# Shaping a nanobody against a lasso peptide biosynthesis B2 protein

The target is a bacterial lasso peptide biosynthesis B2 protein.

Target sequence: MDNAMDAPTTPLPMTTKLRIAARVWLSFLRVVLRDPREPLPQFVARLGRVAPQRTERIAPIRLKGAVLRILRLGPWRPTCLANALVLYRLLHEQGDPAELVIGLPLAARDHQAHAWVELDGQDLGPFPGRQHSALARFS

Starting nanobody, numbered sequentially along the chain: QVQLQESGGGLVQAGGSLRLSCKASGITGSFDAMTWYRQAPGKERELVALITSDGDTKTVDSVKGRFTISRDNVQNTVYLEMNNLKPEDTAVYYCNALDFNIFESYWGQGTQVTVSS

Folding the sequences together gives this model.
């Protein structure tokens, strides 16, 4: 249940939704076409060096929802890292100085590093890191 | 292929000390983070301590002040110094290493630590 029904006074115009979708897919292409020889911290820094867009700023929680919905439409299942990097880029495009956080699970059965985005100390996910111990933050 | 080899486990009396080692091989550099987990019988594998390539460390509260994690970047080896051991520290201890560039982690086979009362 991730409709915009919990904010009925601020539905996004169709043109804004289409622009967000284009930005999500373009950012996703940047992530999947990343040169694997480039260290992740350098890639994250480069991904965040973008001139702020002149369009109206969108609440970060709404961008989070959009990233999750739009990336789910493709025929693949993007990793937590890919989802986080796309959200990170979109936030930086609107001048929000987000950080990418990598953490390890506090308790593990089969497990694995996790990545999420923080802005002003708030965990924006898109897949939250609350069951993880933060290792590193990049921006 | 990356391999992690743990050593240093064994049987020790309560109040005793052990030093665990985890040597990584099959890589072209050092890992961004190396971590010790432990799994007691019937429990989930839980984080114990971690160390980053910059030398920053974190330990869980239950072992704080008793366990110290360190690393040798030249030998790609991480150590866990365990002091004042208690029977509740009895577990299989696993090493984990994380490579940020490919966002992959690797596990060792585990080493048994048994603390008798």
């Amino acid at each position: 249940m991730d409709n915009a029904m919990d904010a009925p006074t601020t539905p996004l115009p169709m043109t804004t939704k289409l622009r967000i979708a284009a930005r999500v897919w373009l950012s996703f292409l940047r992530v999947v076409l990343r040169d694997p020889r480039e260290p992740l911290p350098q890639f994250v820094a480069r991904l965040g060096r973008v001139a702020p867009q002149r369009t109206e700023r969108i609440a970060p929680i709404r961008l989070k929802g959009a990233v999750l919905r739009i990336l789910r439409l493709g025929p693949w299942r993007p990793t937590c890292l890919a989802n986080a990097l796309v959200l990170y880029r979109l936030l930086h495009e609107q001048g929000d100085p987000a950080e990418l956080v990598i953490g390890l699970p506090l308790a593990a059965r089969d497990h694995q590093a996790h990545a999420w985005v923080e802005l002003d100390g708030q965990d924006l996910g898109p897949f939250p890191g609350r069951q993880h111990s933060a290792l590193a933050r990049f921006s | 292929q990356v391999q992690l080899q743990e050593s240093g486990g064994g049987l020790v009396q309560a109040g005793g000390s052990l030093r665990l080692s985890c040597k990584a091989s099959g890589i072209t550099g050092s890992f961004d983070a190396m971590t010790w987990y432990r799994q007691a019988p019937g429990k989930e594998r839980e984080l114990v301590a971690l160390i980053t390539s910059d030398g920053d460390t974190k330990t869980v509260d239950s072992v704080k002040g008793r366990f110290t994690i360190s690393r040798d970047n030249v030998q790609n080896t991480v150590y866990l110094e365990m002091n004042n051991l208690k029977p509740e520290d009895t577990a299989v201890y696993y090493c984990n290493a994380l490579d940020f560039n490919i966002f992959e982690s690797y596990w060792g086979q585990g080493t048994q630590v048994t603390v008798s009362s």

Every structure and binding outcome here is computed, and none has been measured.

## The CDR3 loop

The first design carries N101Y, which on its own is predicted to disfavor binding. In the starting nanobody, Asn101 rests against the target's Pro39 and hydrogen-bonds to the Leu40 backbone, while its own backbone bonds to target Arg34. With tyrosine, the model finds no reliable pose. A large ring may fit poorly where a small amide meets backbone, and the starting design remains the running best.

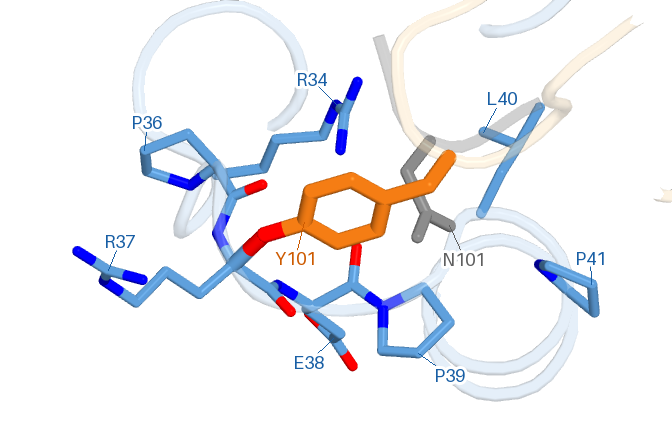
N101Y, with the old side chain in gray, the new one in orange and target residues, including Arg34, Pro39 and Leu40, in blue. Dashes in these pictures mark polar contacts in a single prediction; a bond that most other predictions lack is treated as absent in the text.

Next comes L98R, which is expected to bind more loosely than the running best. The binder's Leu98 packs against target Ala113, whereas the arginine variant cannot be placed with confidence. A plausible cause is the cost of burying a charge against a nonpolar surface.

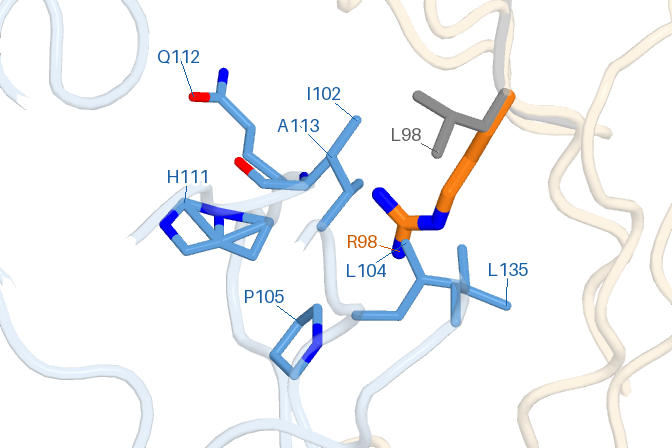
L98R laid onto the earlier design's pose, near target Ile102, Leu104, Ala113 and Leu135.

After I102A, the nanobody is predicted to bind as before. Neither isoleucine nor alanine at binder position 102 keeps a steady contact with the target, so trimming it seems to cost little. A tie leaves the running best unchanged.

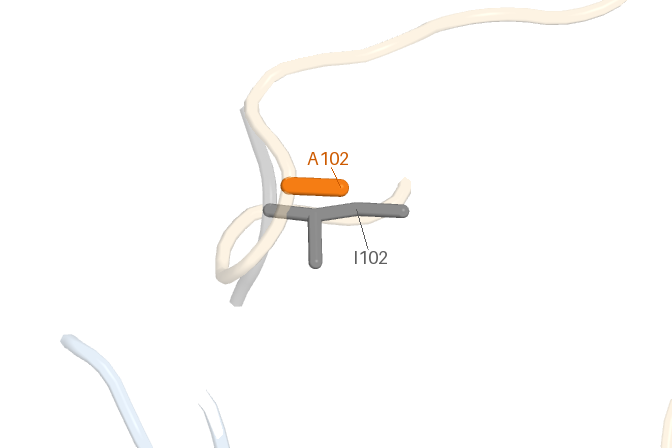
I102A on the binder, with no target residue close enough to draw.

N101P makes predicted binding weaker. No convincing pose emerges to replace the contacts with target Arg34, Pro39 and Leu40. Proline cannot donate a hydrogen bond and it constrains the backbone, either of which could matter here.

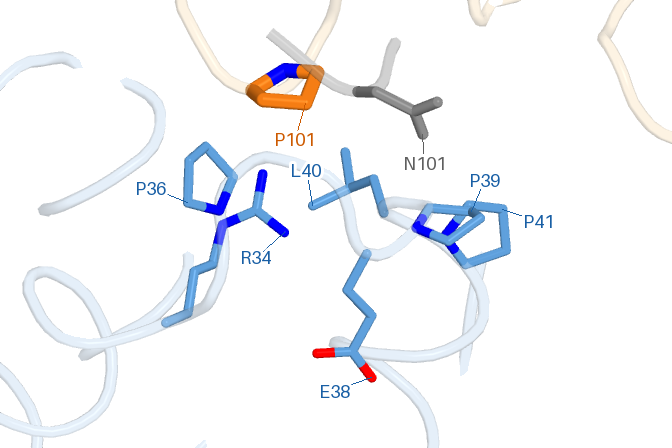
N101P beside target Arg34, Pro36, Pro39 and Leu40.

## CDR2 and CDR3 along the target's backbone

Taken together, K58H and N101F strongly disfavor binding in the prediction. Binder Lys58, in CDR2, hydrogen-bonds to the target backbone at Ala134, as Asn101 does at Leu40. The double mutant has no trustworthy pose. Histidine may fall short of lysine's reach, and phenylalanine's ring cannot stand in for an amide, but the two effects cannot be separated.

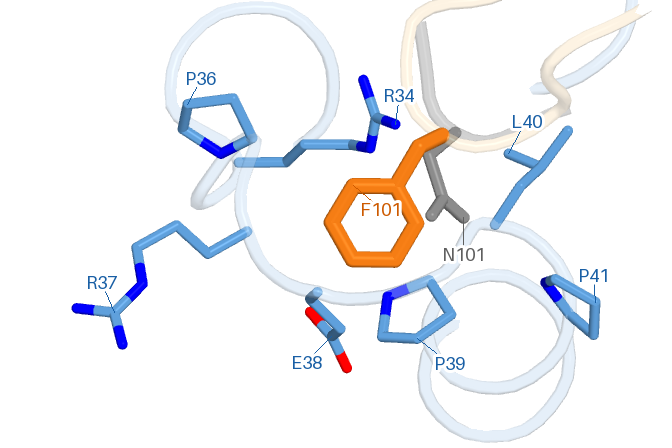
N101F, one of the paired mutations, near target Arg34, Pro39 and Leu40.

## CDR3 and the target's nonpolar strands

With S105M, modelled binding is tighter than in the running best. Binder Ser105 only grazes the target's His111 and Gln112, while methionine lies against Leu104, Pro105, Gln112 and Ala113. Its longer, flexible side chain probably covers nonpolar surface that serine cannot reach. This design becomes the running best.

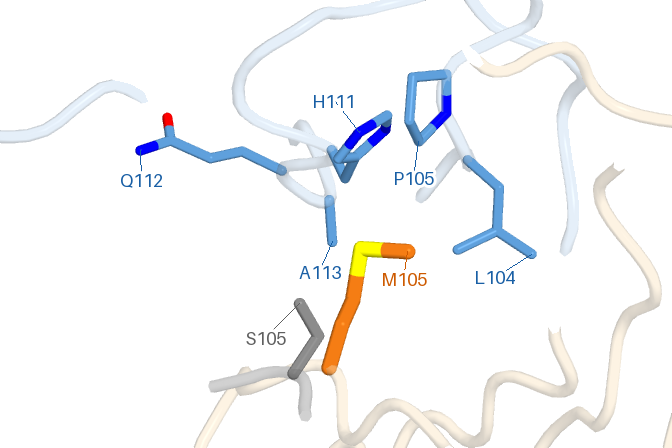
S105M among target Leu104, Pro105, His111, Gln112 and Ala113.

After F100M, the binder is expected to hold about as well as before. Methionine meets the same target residues as phenylalanine: Ile102, Leu135 and Phe138. Elsewhere, binder Asn101 gains contact with target Pro39 but loses a hydrogen bond to Arg34, and binder Leu98 loses touch with target Ala113. An aromatic ring seems optional here, though the running best keeps Phe100.

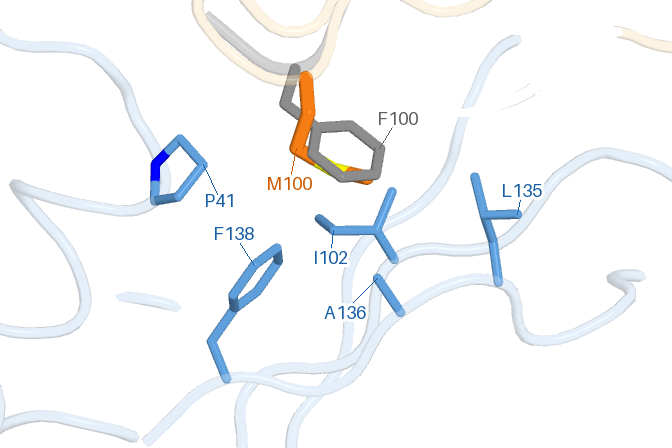
F100M facing target Ile102, Leu135 and Phe138.

L98F makes computed binding much stronger. Where leucine touches only target Ala113, phenylalanine also reaches Ile102, Leu104 and Leu135, bridging nonpolar side chains on the target's strands. Binder Asn101 gains contact with target Pro39 but loses its backbone bond to Arg34, and binder Thr35 loses contact with target Leu104. The broader hydrophobic packing appears to outweigh those losses, and Phe98 joins Met105 in the running best.

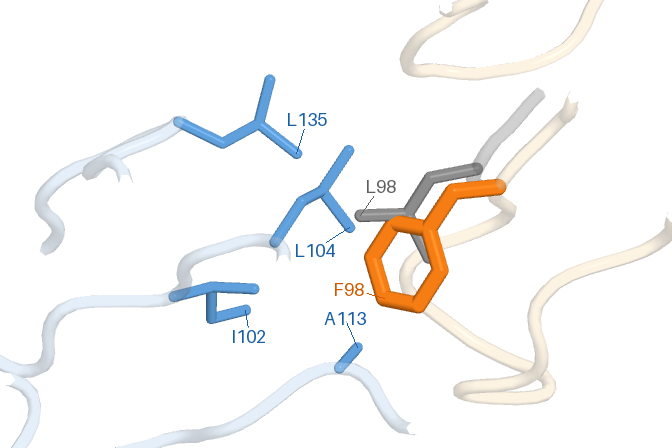
L98F against target Ile102, Leu104, Ala113 and Leu135.

## CDR1 and CDR3 on the hydrophobic patch

As a pair, A33M and M105Q are predicted to disfavor binding heavily. Binder Ala33, in CDR1, sits against target Leu135, while binder Met105 covers the patch around target Pro105. With both replaced, the model cannot settle on a pose. Methionine may crowd a space suited to alanine, or glutamine may be too polar for its patch, and this design does not say which.

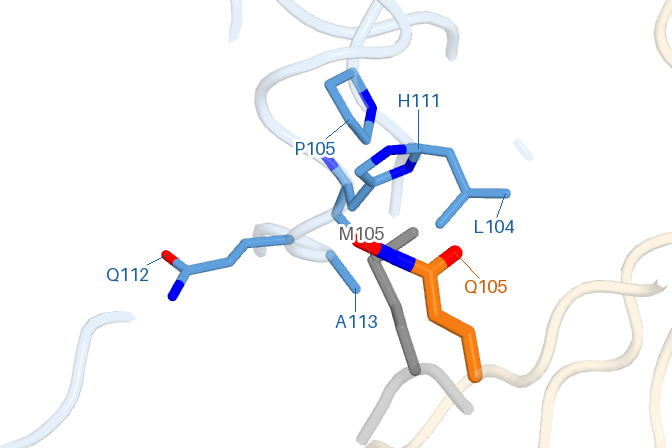
M105Q, one of the paired mutations, near target Leu104, Pro105, Gln112 and Ala113.

Next is F98W, modelled as far looser than the running best. Binder Phe98 fits among target Ile102, Leu104, Ala113 and Leu135, but tryptophan yields no dependable pose. With leucine also less favored than phenylalanine, this suggests a nonpolar space that a single ring fills and a double ring overfills.

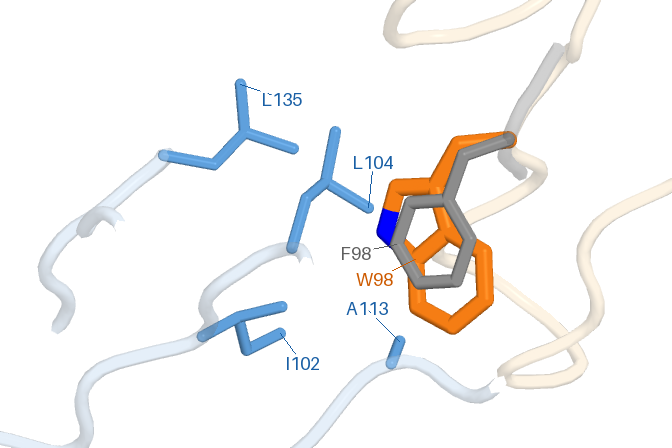
F98W with target Ile102, Leu104, Ala113 and Leu135.

After F103W, predicted binding stays about the same. Both rings contact target Leu81, Ile102, Ala113, His114 and Ala115. Nearby, binder Phe100 loses contact with target Ala136, and binder Met105 with target Leu104. This site seems to have room for tryptophan, but the extra bulk finds no new partner, and Phe103 stays.

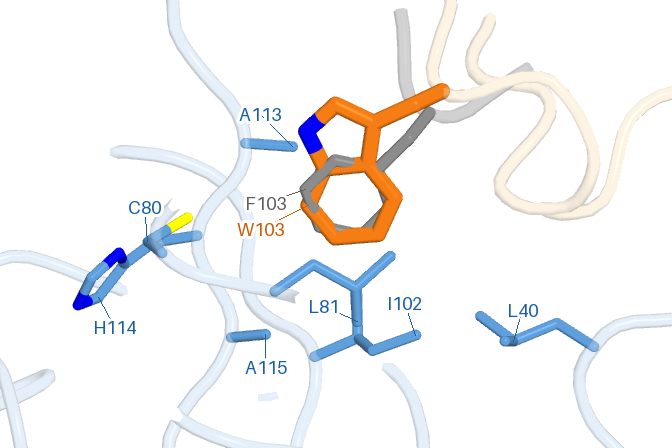
F103W surrounded by target Leu81, Ile102, Ala113, His114 and Ala115.

## CDR3 beside the target's Arg34 loop

N101Q makes little difference to expected binding. Asparagine hydrogen-bonds to target Arg34 and the Leu40 backbone and leans on Pro39, whereas glutamine bonds to the backbones of Pro36, Glu38 and Leu40. Unlike tyrosine, proline and phenylalanine, it preserves a side-chain amide, which may be what this position needs. The running best retains Asn101.

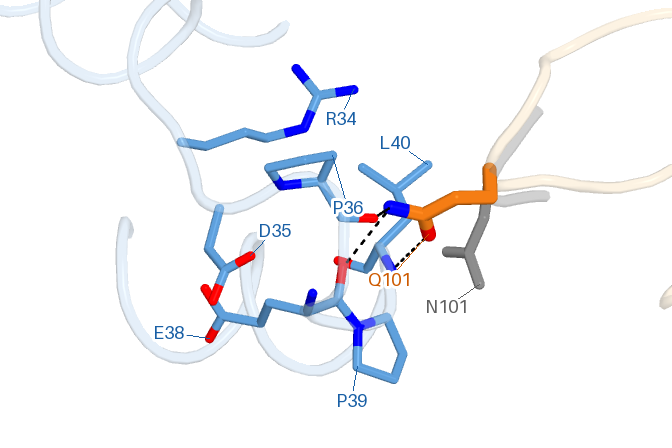
N101Q alongside target Arg34, Pro36, Glu38 and Leu40.

## CDR2, CDR3 and the rim of the interface

Taken together, D56R and F100M are predicted to favor binding. In the binder's CDR2, Asp56 has no steady contact, and arginine only brushes target Leu135. Binder Met100 keeps phenylalanine's contacts with target Leu40, Pro41, Ile102 and Phe138, but not those with Leu135 and Ala136. The backbone of binder Asn101 regains its bond to target Arg34, while binder Met105 loses contact with target Leu104.

These shifts do not clearly explain the gain. F100M alone is neutral in an earlier background that lacks Phe98, so neither mutation can take sole credit. Both enter the running best.

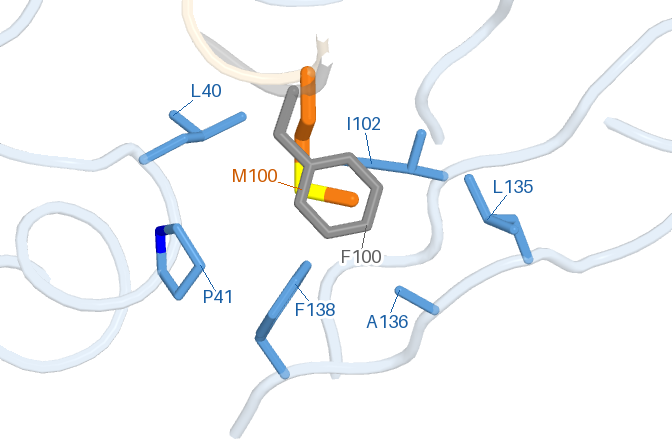
F100M, one of the paired mutations, near target Leu40, Pro41, Ile102 and Phe138.

With D54E, computed binding is hard to tell from that of the running best. Neither acidic side chain at this CDR2 position makes lasting contact with the target, so the added length presumably has nothing to act on. The binder keeps Asp54.

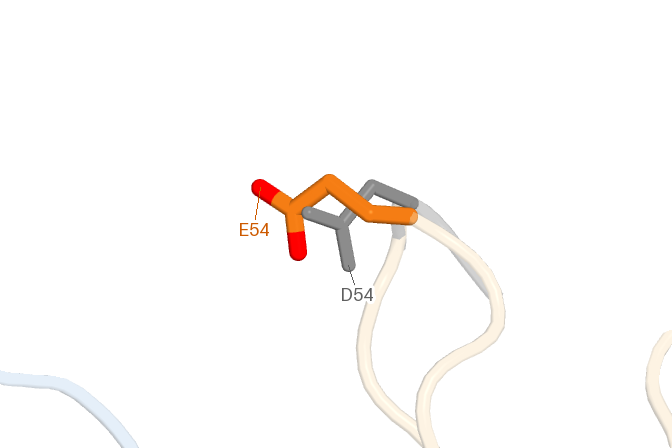
D54E, with no target residue near enough to show.

After E104R, the nanobody is expected to bind much as before. Although this CDR3 position lies between two contact residues, neither glutamate nor arginine steadily engages the target. That may be why even a charge reversal goes unnoticed, and Glu104 stays in the binder.

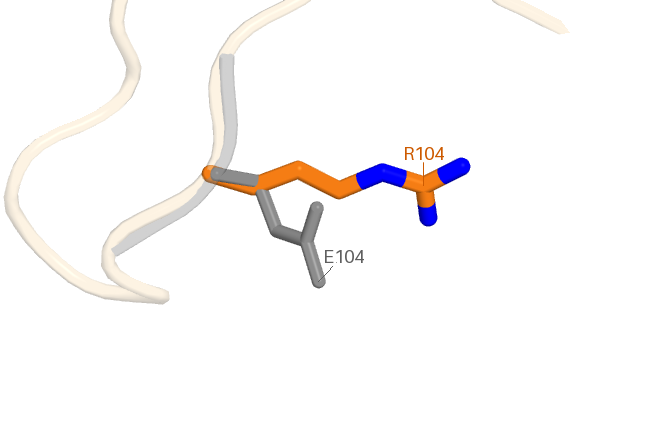
E104R, with no target residue within drawing range.

## What this target wants from a binder

The best design overall carries D56R, L98F, F100M and S105M. Its interface is confidently modelled, and it is predicted to bind far better than the starting nanobody.

Final sequence: QVQLQESGGGLVQAGGSLRLSCKASGITGSFDAMTWYRQAPGKERELVALITSDGRTKTVDSVKGRFTISRDNVQNTVYLEMNNLKPEDTAVYYCNAFDMNIFEMYWGQGTQVTVSS

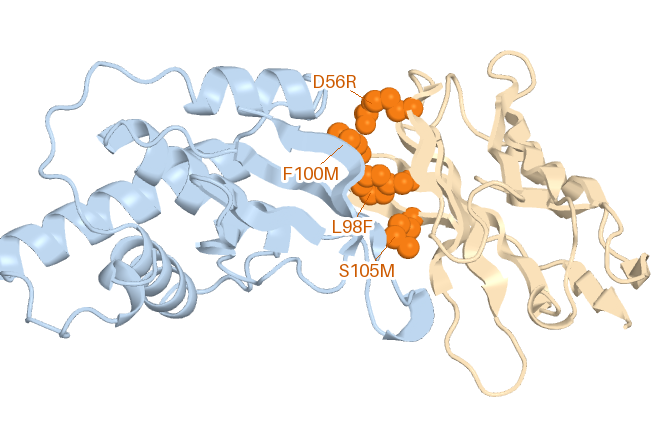
The final complex, with the target in pale blue, the binder in pale orange and the side chains that differ from the start as orange spheres.

The predictions favor a CDR3 that covers the target's nonpolar strands with side chains of well-matched size. Binder position 98 does best with phenylalanine, and position 105 prefers methionine to serine. Position 100 accepts phenylalanine or methionine, and position 103 takes phenylalanine or tryptophan. Position 101 favors an amide, asparagine or glutamine, that can hydrogen-bond to the target backbone around Leu40. Binder Arg56 is supported only in combination with Met100.

Around this core, binder Ala33 touches target Leu135, and binder Lys58 bonds to the backbone of target Ala134. The framework's Tyr37, Arg45 and Leu47 hydrogen-bond to the target backbone at Pro105, Ala108 and Leu106 respectively, though no design tests them.

The predictions argue against arginine or tryptophan at binder position 98, tyrosine or proline at 101, and the pairs K58H with N101F and A33M with M105Q. The mutations tried at 54, 102 and 104, which lack steady target contacts, bring no predicted gain.